# Reading a nanobody interface on a YbaB/EbfC family protein

The target was a YbaB/EbfC family DNA-binding protein from Pseudonocardiaceae: MQNGTDDHDLGEMRETYERLADGIRKFRDELTDMRVTADSADGLVSATVSGRGELVELHIDPRVFHAPDSRRLAEQIMGTIRFAAGCARQDVFELAKPFLPPDAEIDRTDVDFDPSLHQLDRALGRTR

The starting nanobody was: QVQLQESGGGLVQAGGSLRLSCAASERLDSRYVVGWFRQGPGKEREFAAAILWKTGSTYYADSVKGRFTISRDNDKNTVYLQMNSLKPDDTAVYYCAAVKRDEYYVGLRESAYDYWGQGTQVTVSS

Here is the predicted structure of the unmutated complex.
Amino acid sequence: MQNGTDDHDLGEMRETYERLADGIRKFRDELTDMRVTADSADGLVSATVSGRGELVELHIDPRVFHAPDSRRLAEQIMGTIRFAAGCARQDVFELAKPFLPPDAEIDRTDVDFDPSLHQLDRALGRTR
Amino acid sequence: QVQLQESGGGLVQAGGSLRLSCAASERLDSRYVVGWFRQGPGKEREFAAAILWKTGSTYYADSVKGRFTISRDNDKNTVYLQMNSLKPDDTAVYYCAAVKRDEYYVGLRESAYDYWGQGTQVTVSS
């Protein structure tokens, strides 16, 4: 906008904002509802994490106590949680891809901010 | 209801590559997880890889990570497992499996999957 007040320019900016806001709201809602569950290989430990990677639920099958080994159980729990969190991170990144540059990489992406920043940059003509 | 059929197995030298295919009898919707399991001689069936149909997200067992790649072709209702840098320990019958869930789910245990293929033999020679 060249500091003028053109109704077409303001209308286009409003439509762009509304489209971006709708997309970000849908992405936020999907993250809020996301639950990723993973099991250990023996099925005795199950972990559920949120789309933000927080542990939401942990299930331990009573059969682990037939031959108790607290160190092994702790390792299984940590491994299952890490696997579930890795799955969630991958799912969030894939869900975010439509709002990211085509060359985005999971290890270099801030999924909380980069989708909004990229869409805003496109709307301002700073990228494609 | 969904029928799965694997193909692409065979004999390969250590360090070689194979690509397995798993064709589904109907279009898989966004709630499916499709995975590959394998059973080596005298071993229990174990998880190898999975893909979540909703997002295309991929998951791998530690033993194959970096060497195996799971992918899909939605138009052909087919899942692929590209196996590179094969080792004799990769010798197994490879099974395609699928499950439909209402939420995100990645099962590492075979009992988590409802539909199974017949399996395809992969043999890696020393």

Numbering runs sequentially along each chain and follows no antibody scheme. All structures here were computed, so read every effect on binding as a prediction, not a measurement.

The site combined a target strand, around V36 to D39, with a target helix carrying F83, C87, Q90, D91 and E94. The nanobody's CDR3 loop lay along the strand and reached the helix, while CDR2 made largely polar contacts around target D91. Each design made replacements in the running best, initially the starting nanobody. Residues below belong to the nanobody unless marked as the target's.

## Around target F83 and the acidic patch

Y104H with L108H ranked lower than the start. Y104 had hydrogen-bonded to target E30 and rested on target M34, V36 and D91, while L108 lay against target F83. The more polar histidines may have suited the greasy parts of this surface poorly, but the design could not be placed reliably, so its contacts were unknown.

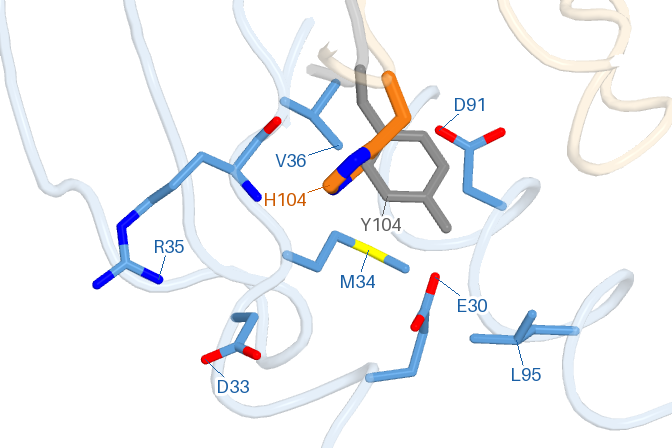
Y104H is overlaid on the earlier pose near target E30, M34, V36 and D91, with the old side chain gray, the new one orange and target residues blue. These views use one predicted model apiece and draw its polar contacts as dashes; the text counts only contacts that most of the models share.

T55V with L108Y was also expected to hurt. Valine resembles threonine in shape but lacks the hydroxyl that presumably made T55's hydrogen bond to target D91. Tyrosine added bulk and polarity where L108 had met target F83. No dependable pose emerged to separate these effects.

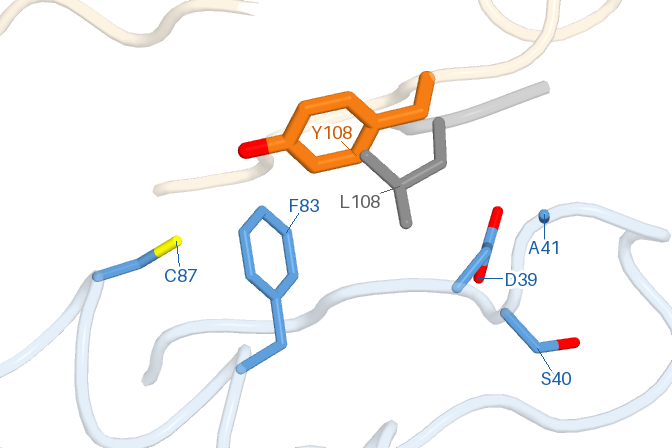
L108Y is shown with target D39, A41 and F83.

Y59E with L108F ranked about level with the start and was not kept. Y59 had touched target C87 and hydrogen-bonded to target D91. In a shifted pose, E59 formed a salt bridge with target R82 and touched target F83, while F108 covered target D39, S40, A41 and F83. CDR1 gained bonds as K54, T55 and S57 lost some, so gains and losses may have cancelled.

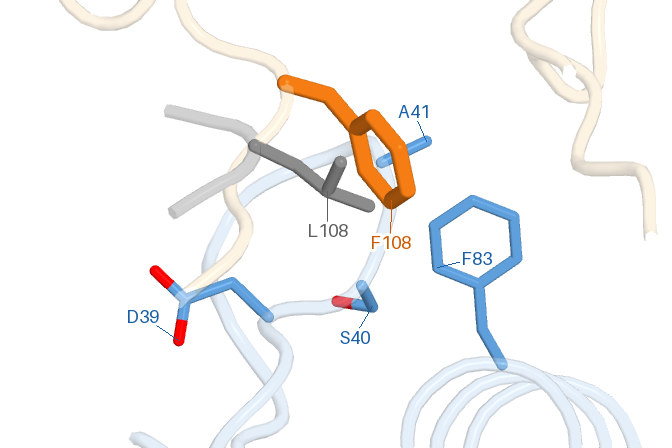
L108F appears beside target D39, S40, A41 and F83.

S57F with L108G made binding less likely, by the model. S57 had hydrogen-bonded to target Q90 and D91, which a phenyl ring cannot do, and glycine removed the side chain that met target F83. Either loss could have mattered, and the new pose was uncertain.

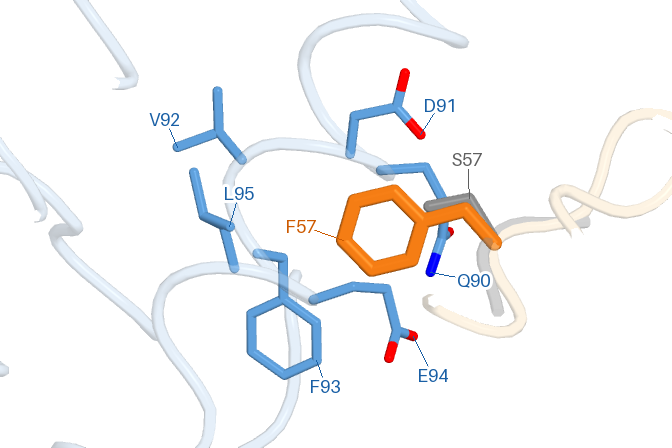
S57F is overlaid on the earlier pose near target Q90, D91 and E94.

Y105D with L108Y ranked lower than the start. Y105 had leaned on target T37 and hydrogen-bonded to target D39, so aspartate plausibly brought two negative charges together. Tyrosine again replaced the leucine beside target F83, and without a trustworthy pose neither could be blamed alone.

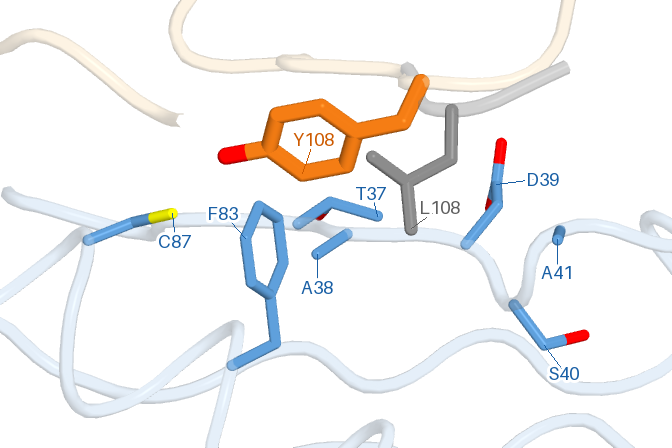
L108Y is overlaid on the earlier pose near target D39, A41 and F83.

S57R with Y104I was expected to hurt greatly. Isoleucine lacked both Y104's broad ring and the hydroxyl available to target E30. Arginine might seem suited to acidic target D91, but may have been too long for serine's place in this pose. The model offered no reliable arrangement to confirm either idea.

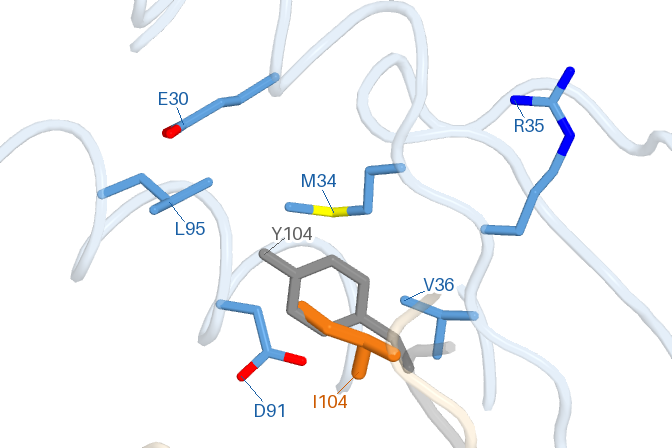
Y104I is shown among target E30, M34, V36 and D91.

## CDR2 and CDR3 across the helix and strand

T55Y with L108K ranked lower than the start. It removed the threonine that bonded to target D91 and put a charge where leucine had met target F83. Lysine seemed a poor match for that nonpolar patch, although the binding geometry remained unresolved.

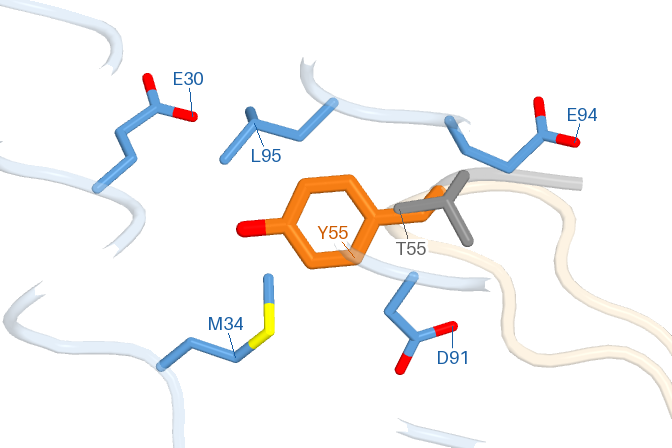
T55Y appears with target D91, E94 and L95.

K54H with S57K left the nanobody less likely to bind, by the model. K54 had formed a salt bridge with target E30, which a shorter, mostly neutral histidine would struggle to keep. Lysine at 57 probably could not reproduce serine's close hydrogen bonds to target Q90 and D91. The new contacts could not be established.

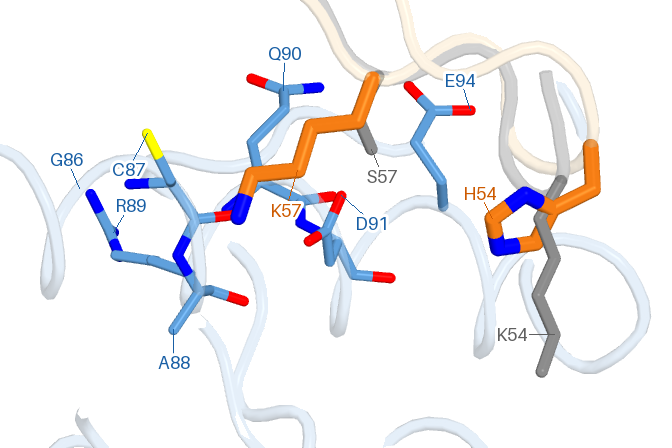
S57K and K54H are overlaid on the earlier pose near target Q90, D91 and E94.

T55Y with Y105L ranked far higher and became the running best. Where T55 had reached target D91 and E94, Y55 spread over target Q90, F93, E94 and I106 and hydrogen-bonded to target E94 and K97. L105 still touched target T37 but lost the bond to target D39.

The pose also shifted, bringing V33 and L52 onto target F83 and F47 onto target A41, while K54 left target E30 and S57 left target Q90. Tyrosine's combination of ring and hydroxyl plausibly anchored this arrangement. Still, T55Y had fared differently alongside L108K, so its partner mattered.

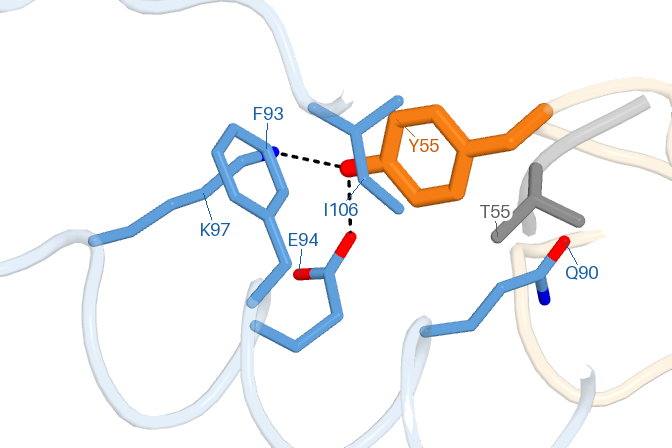
T55Y is shown with target Q90, F93, E94, K97 and I106, with the old nanobody laid onto the new pose.

L108K with R109L ranked far lower than the new running best. L108 had sat against target A41 and F83, with a backbone hydrogen bond to target D39, while R109 formed a salt bridge with that aspartate. The pair put a charge at a nonpolar contact and removed one from an ionic contact. Both changes were plausible causes, though the model settled on no clear pose.

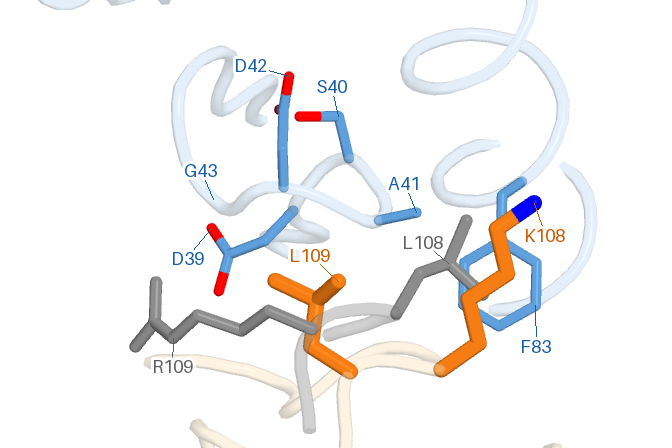
R109L and L108K appear with target D39, A41, G43 and F83.

S57F with L105Y was expected to help, and both replacements were carried forward. S57 had no lasting contact in the shifted pose, whereas F57 reached target G86, R89 and I106. Restoring Y105 recovered the hydrogen bond to target D39 while keeping contact with target T37, and Y59 gained a contact with target G79. S57F had earlier belonged to a lower-ranked design, but there it came with L108G and displaced a serine that was making hydrogen bonds. Here it apparently had little to lose.

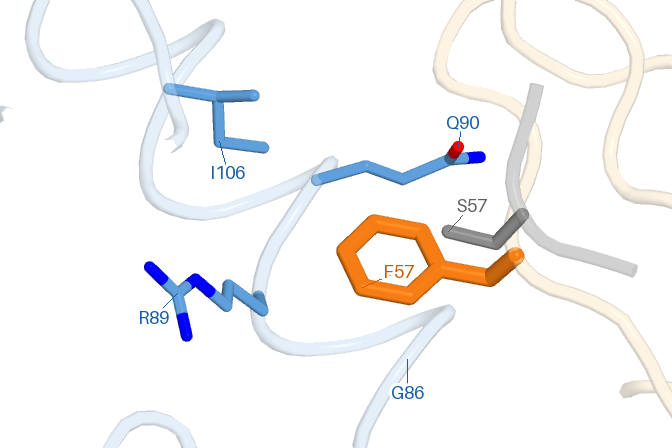
S57F is shown with target G86, R89, Q90 and I106.

R101T with Y105R made binding less likely, by the model. R101 had rested on target C87 and formed a salt bridge with target D91, while T101 held no stable contact. R105 stayed on target T37 and exchanged tyrosine's hydrogen bond to target D39 for a salt bridge. That new charge pair apparently did not repay the losses, which included S30's hydrogen bond to target Q90.

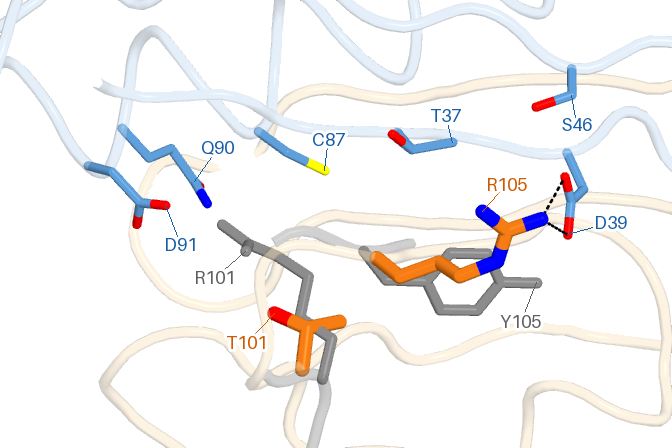
Y105R and R101T appear with target T37, D39, C87 and D91.

## The rim and centre of the site

E103A with R109I left the ranking about unchanged and was not kept. E103 had only grazed the target, as did A103. R109 by now lay against target A41 and G43 without its earlier salt bridge, and I109 brushed target S40 and A41. Both positions seemed to contribute little at this stage, although the contacts did not explain why the accompanying loss of R31's salt bridge to target D91 was tolerated.

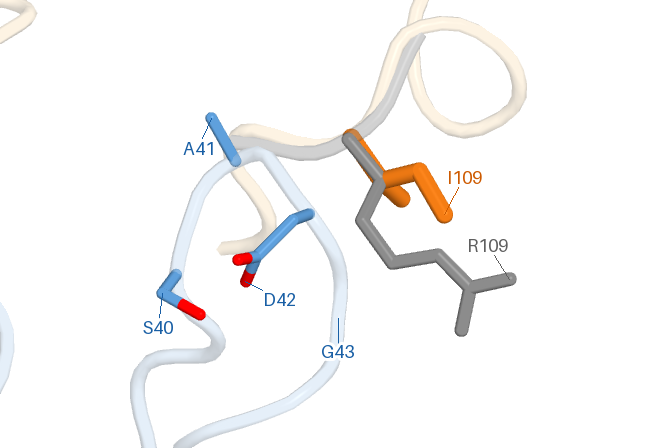
R109I is shown beside target S40, A41, D42 and G43.

Y55G with L108G was expected to hurt severely. G55 kept only glancing contacts where tyrosine had covered target Q90, F93, E94 and I106 and bonded to target E94 and K97. G108 no longer reached target F83, and K54, F57 and Y105 each lost a contact too. Removing both side chains probably left gaps in the interface and loosened the loops.

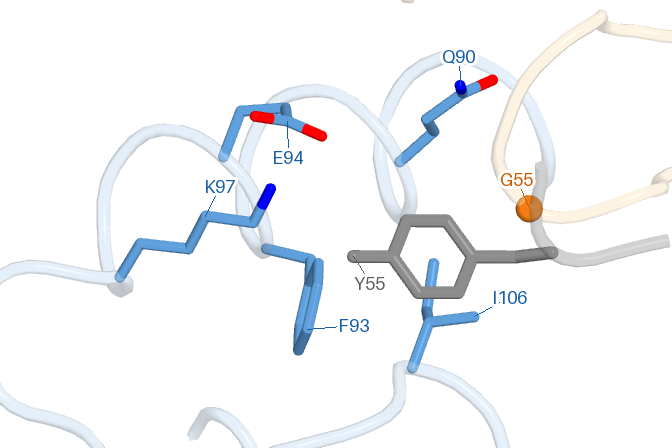
Y55G appears with target Q90, F93, E94, K97 and I106.

R31Y with G107N ranked higher and became the running best. Y31 traded arginine's salt bridge with target D91 for a hydrogen bond and added contact with target E94. N107, like the glycine before it, only skimmed target D39. Elsewhere Y104 gained contacts with target M34 and V36 and a backbone hydrogen bond to target D91, while L52 lost some packing and K54 lost a salt bridge with target E94. The contacts pointed toward Y31, but N107 could have helped by reshaping CDR3.

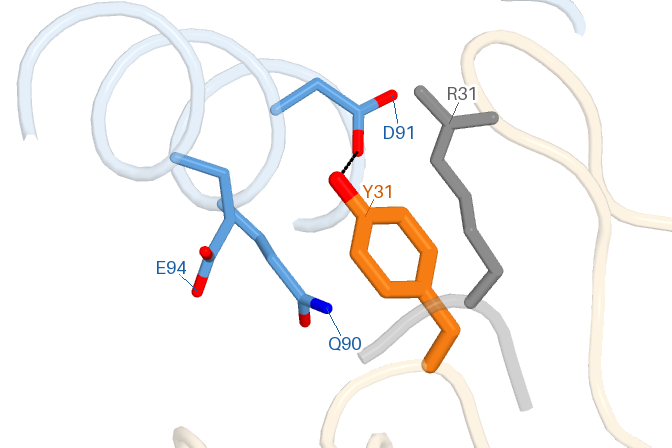
R31Y is shown with target Q90, D91 and E94.

Y55F with V106S ranked lower than the running best. Lacking the hydroxyl, F55 lost the hydrogen bond to target E94 and moved off target Q90 and F93, touching target R89 and I106. S106 kept the backbone hydrogen bonds to target T37 and D39 but lost valine's packing against target A38, F83 and C87. Intact backbone pairing was apparently not enough to offset these side-chain losses.

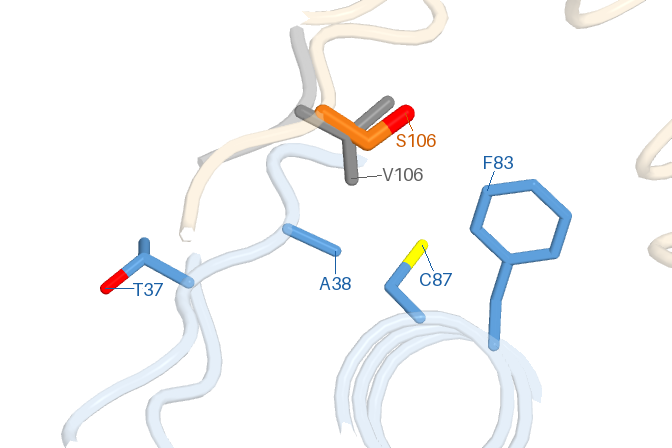
V106S appears with target T37, A38, F83 and C87.

## The interface as a whole

The best design overall carried R31Y, T55Y, S57F and G107N, with position 105 back at its original tyrosine. It ranked far higher than the start, and its interface was predicted with confidence.

Its sequence was: QVQLQESGGGLVQAGGSLRLSCAASERLDSYYVVGWFRQGPGKEREFAAAILWKYGFTYYADSVKGRFTISRDNDKNTVYLQMNSLKPDDTAVYYCAAVKRDEYYVNLRESAYDYWGQGTQVTVSS

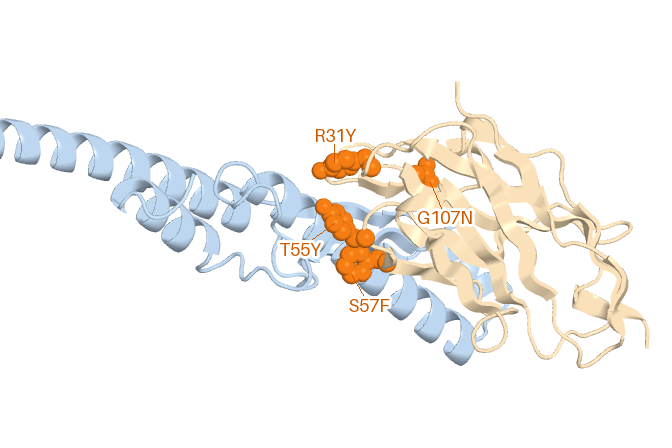
The whole final complex is shown with the target pale blue, the nanobody pale orange and the side chains that differ from the start as orange spheres.

Along the target strand, the predictions favored a CDR3 that paired its backbone with target T37 and D39 through positions 104, 106 and 108. The preferred side chains were tyrosine at 104 over target M34 and V36, tyrosine at 105 bonding to target D39, and nonpolar V106 and L108 against target F83.

Along the helix, they favored aromatic rings combined with partners for the target's acids. Y55 and Y31 supplied both packing and hydrogen bonds, to target E94 and D91 respectively. F57 covered target G86, R89 and I106 once the pose had shifted, and R101 provided a positive charge for target D91.

Positions 103 and 109 looked more tolerant late in the series. Designs ranked lower when they put glycine or a polar or charged residue at 108, serine at 106 or a charge at 105, or gave up Y55, R101 or Y104. Because the replacements always came in pairs, each of these predicted preferences remains an inference about the individual position.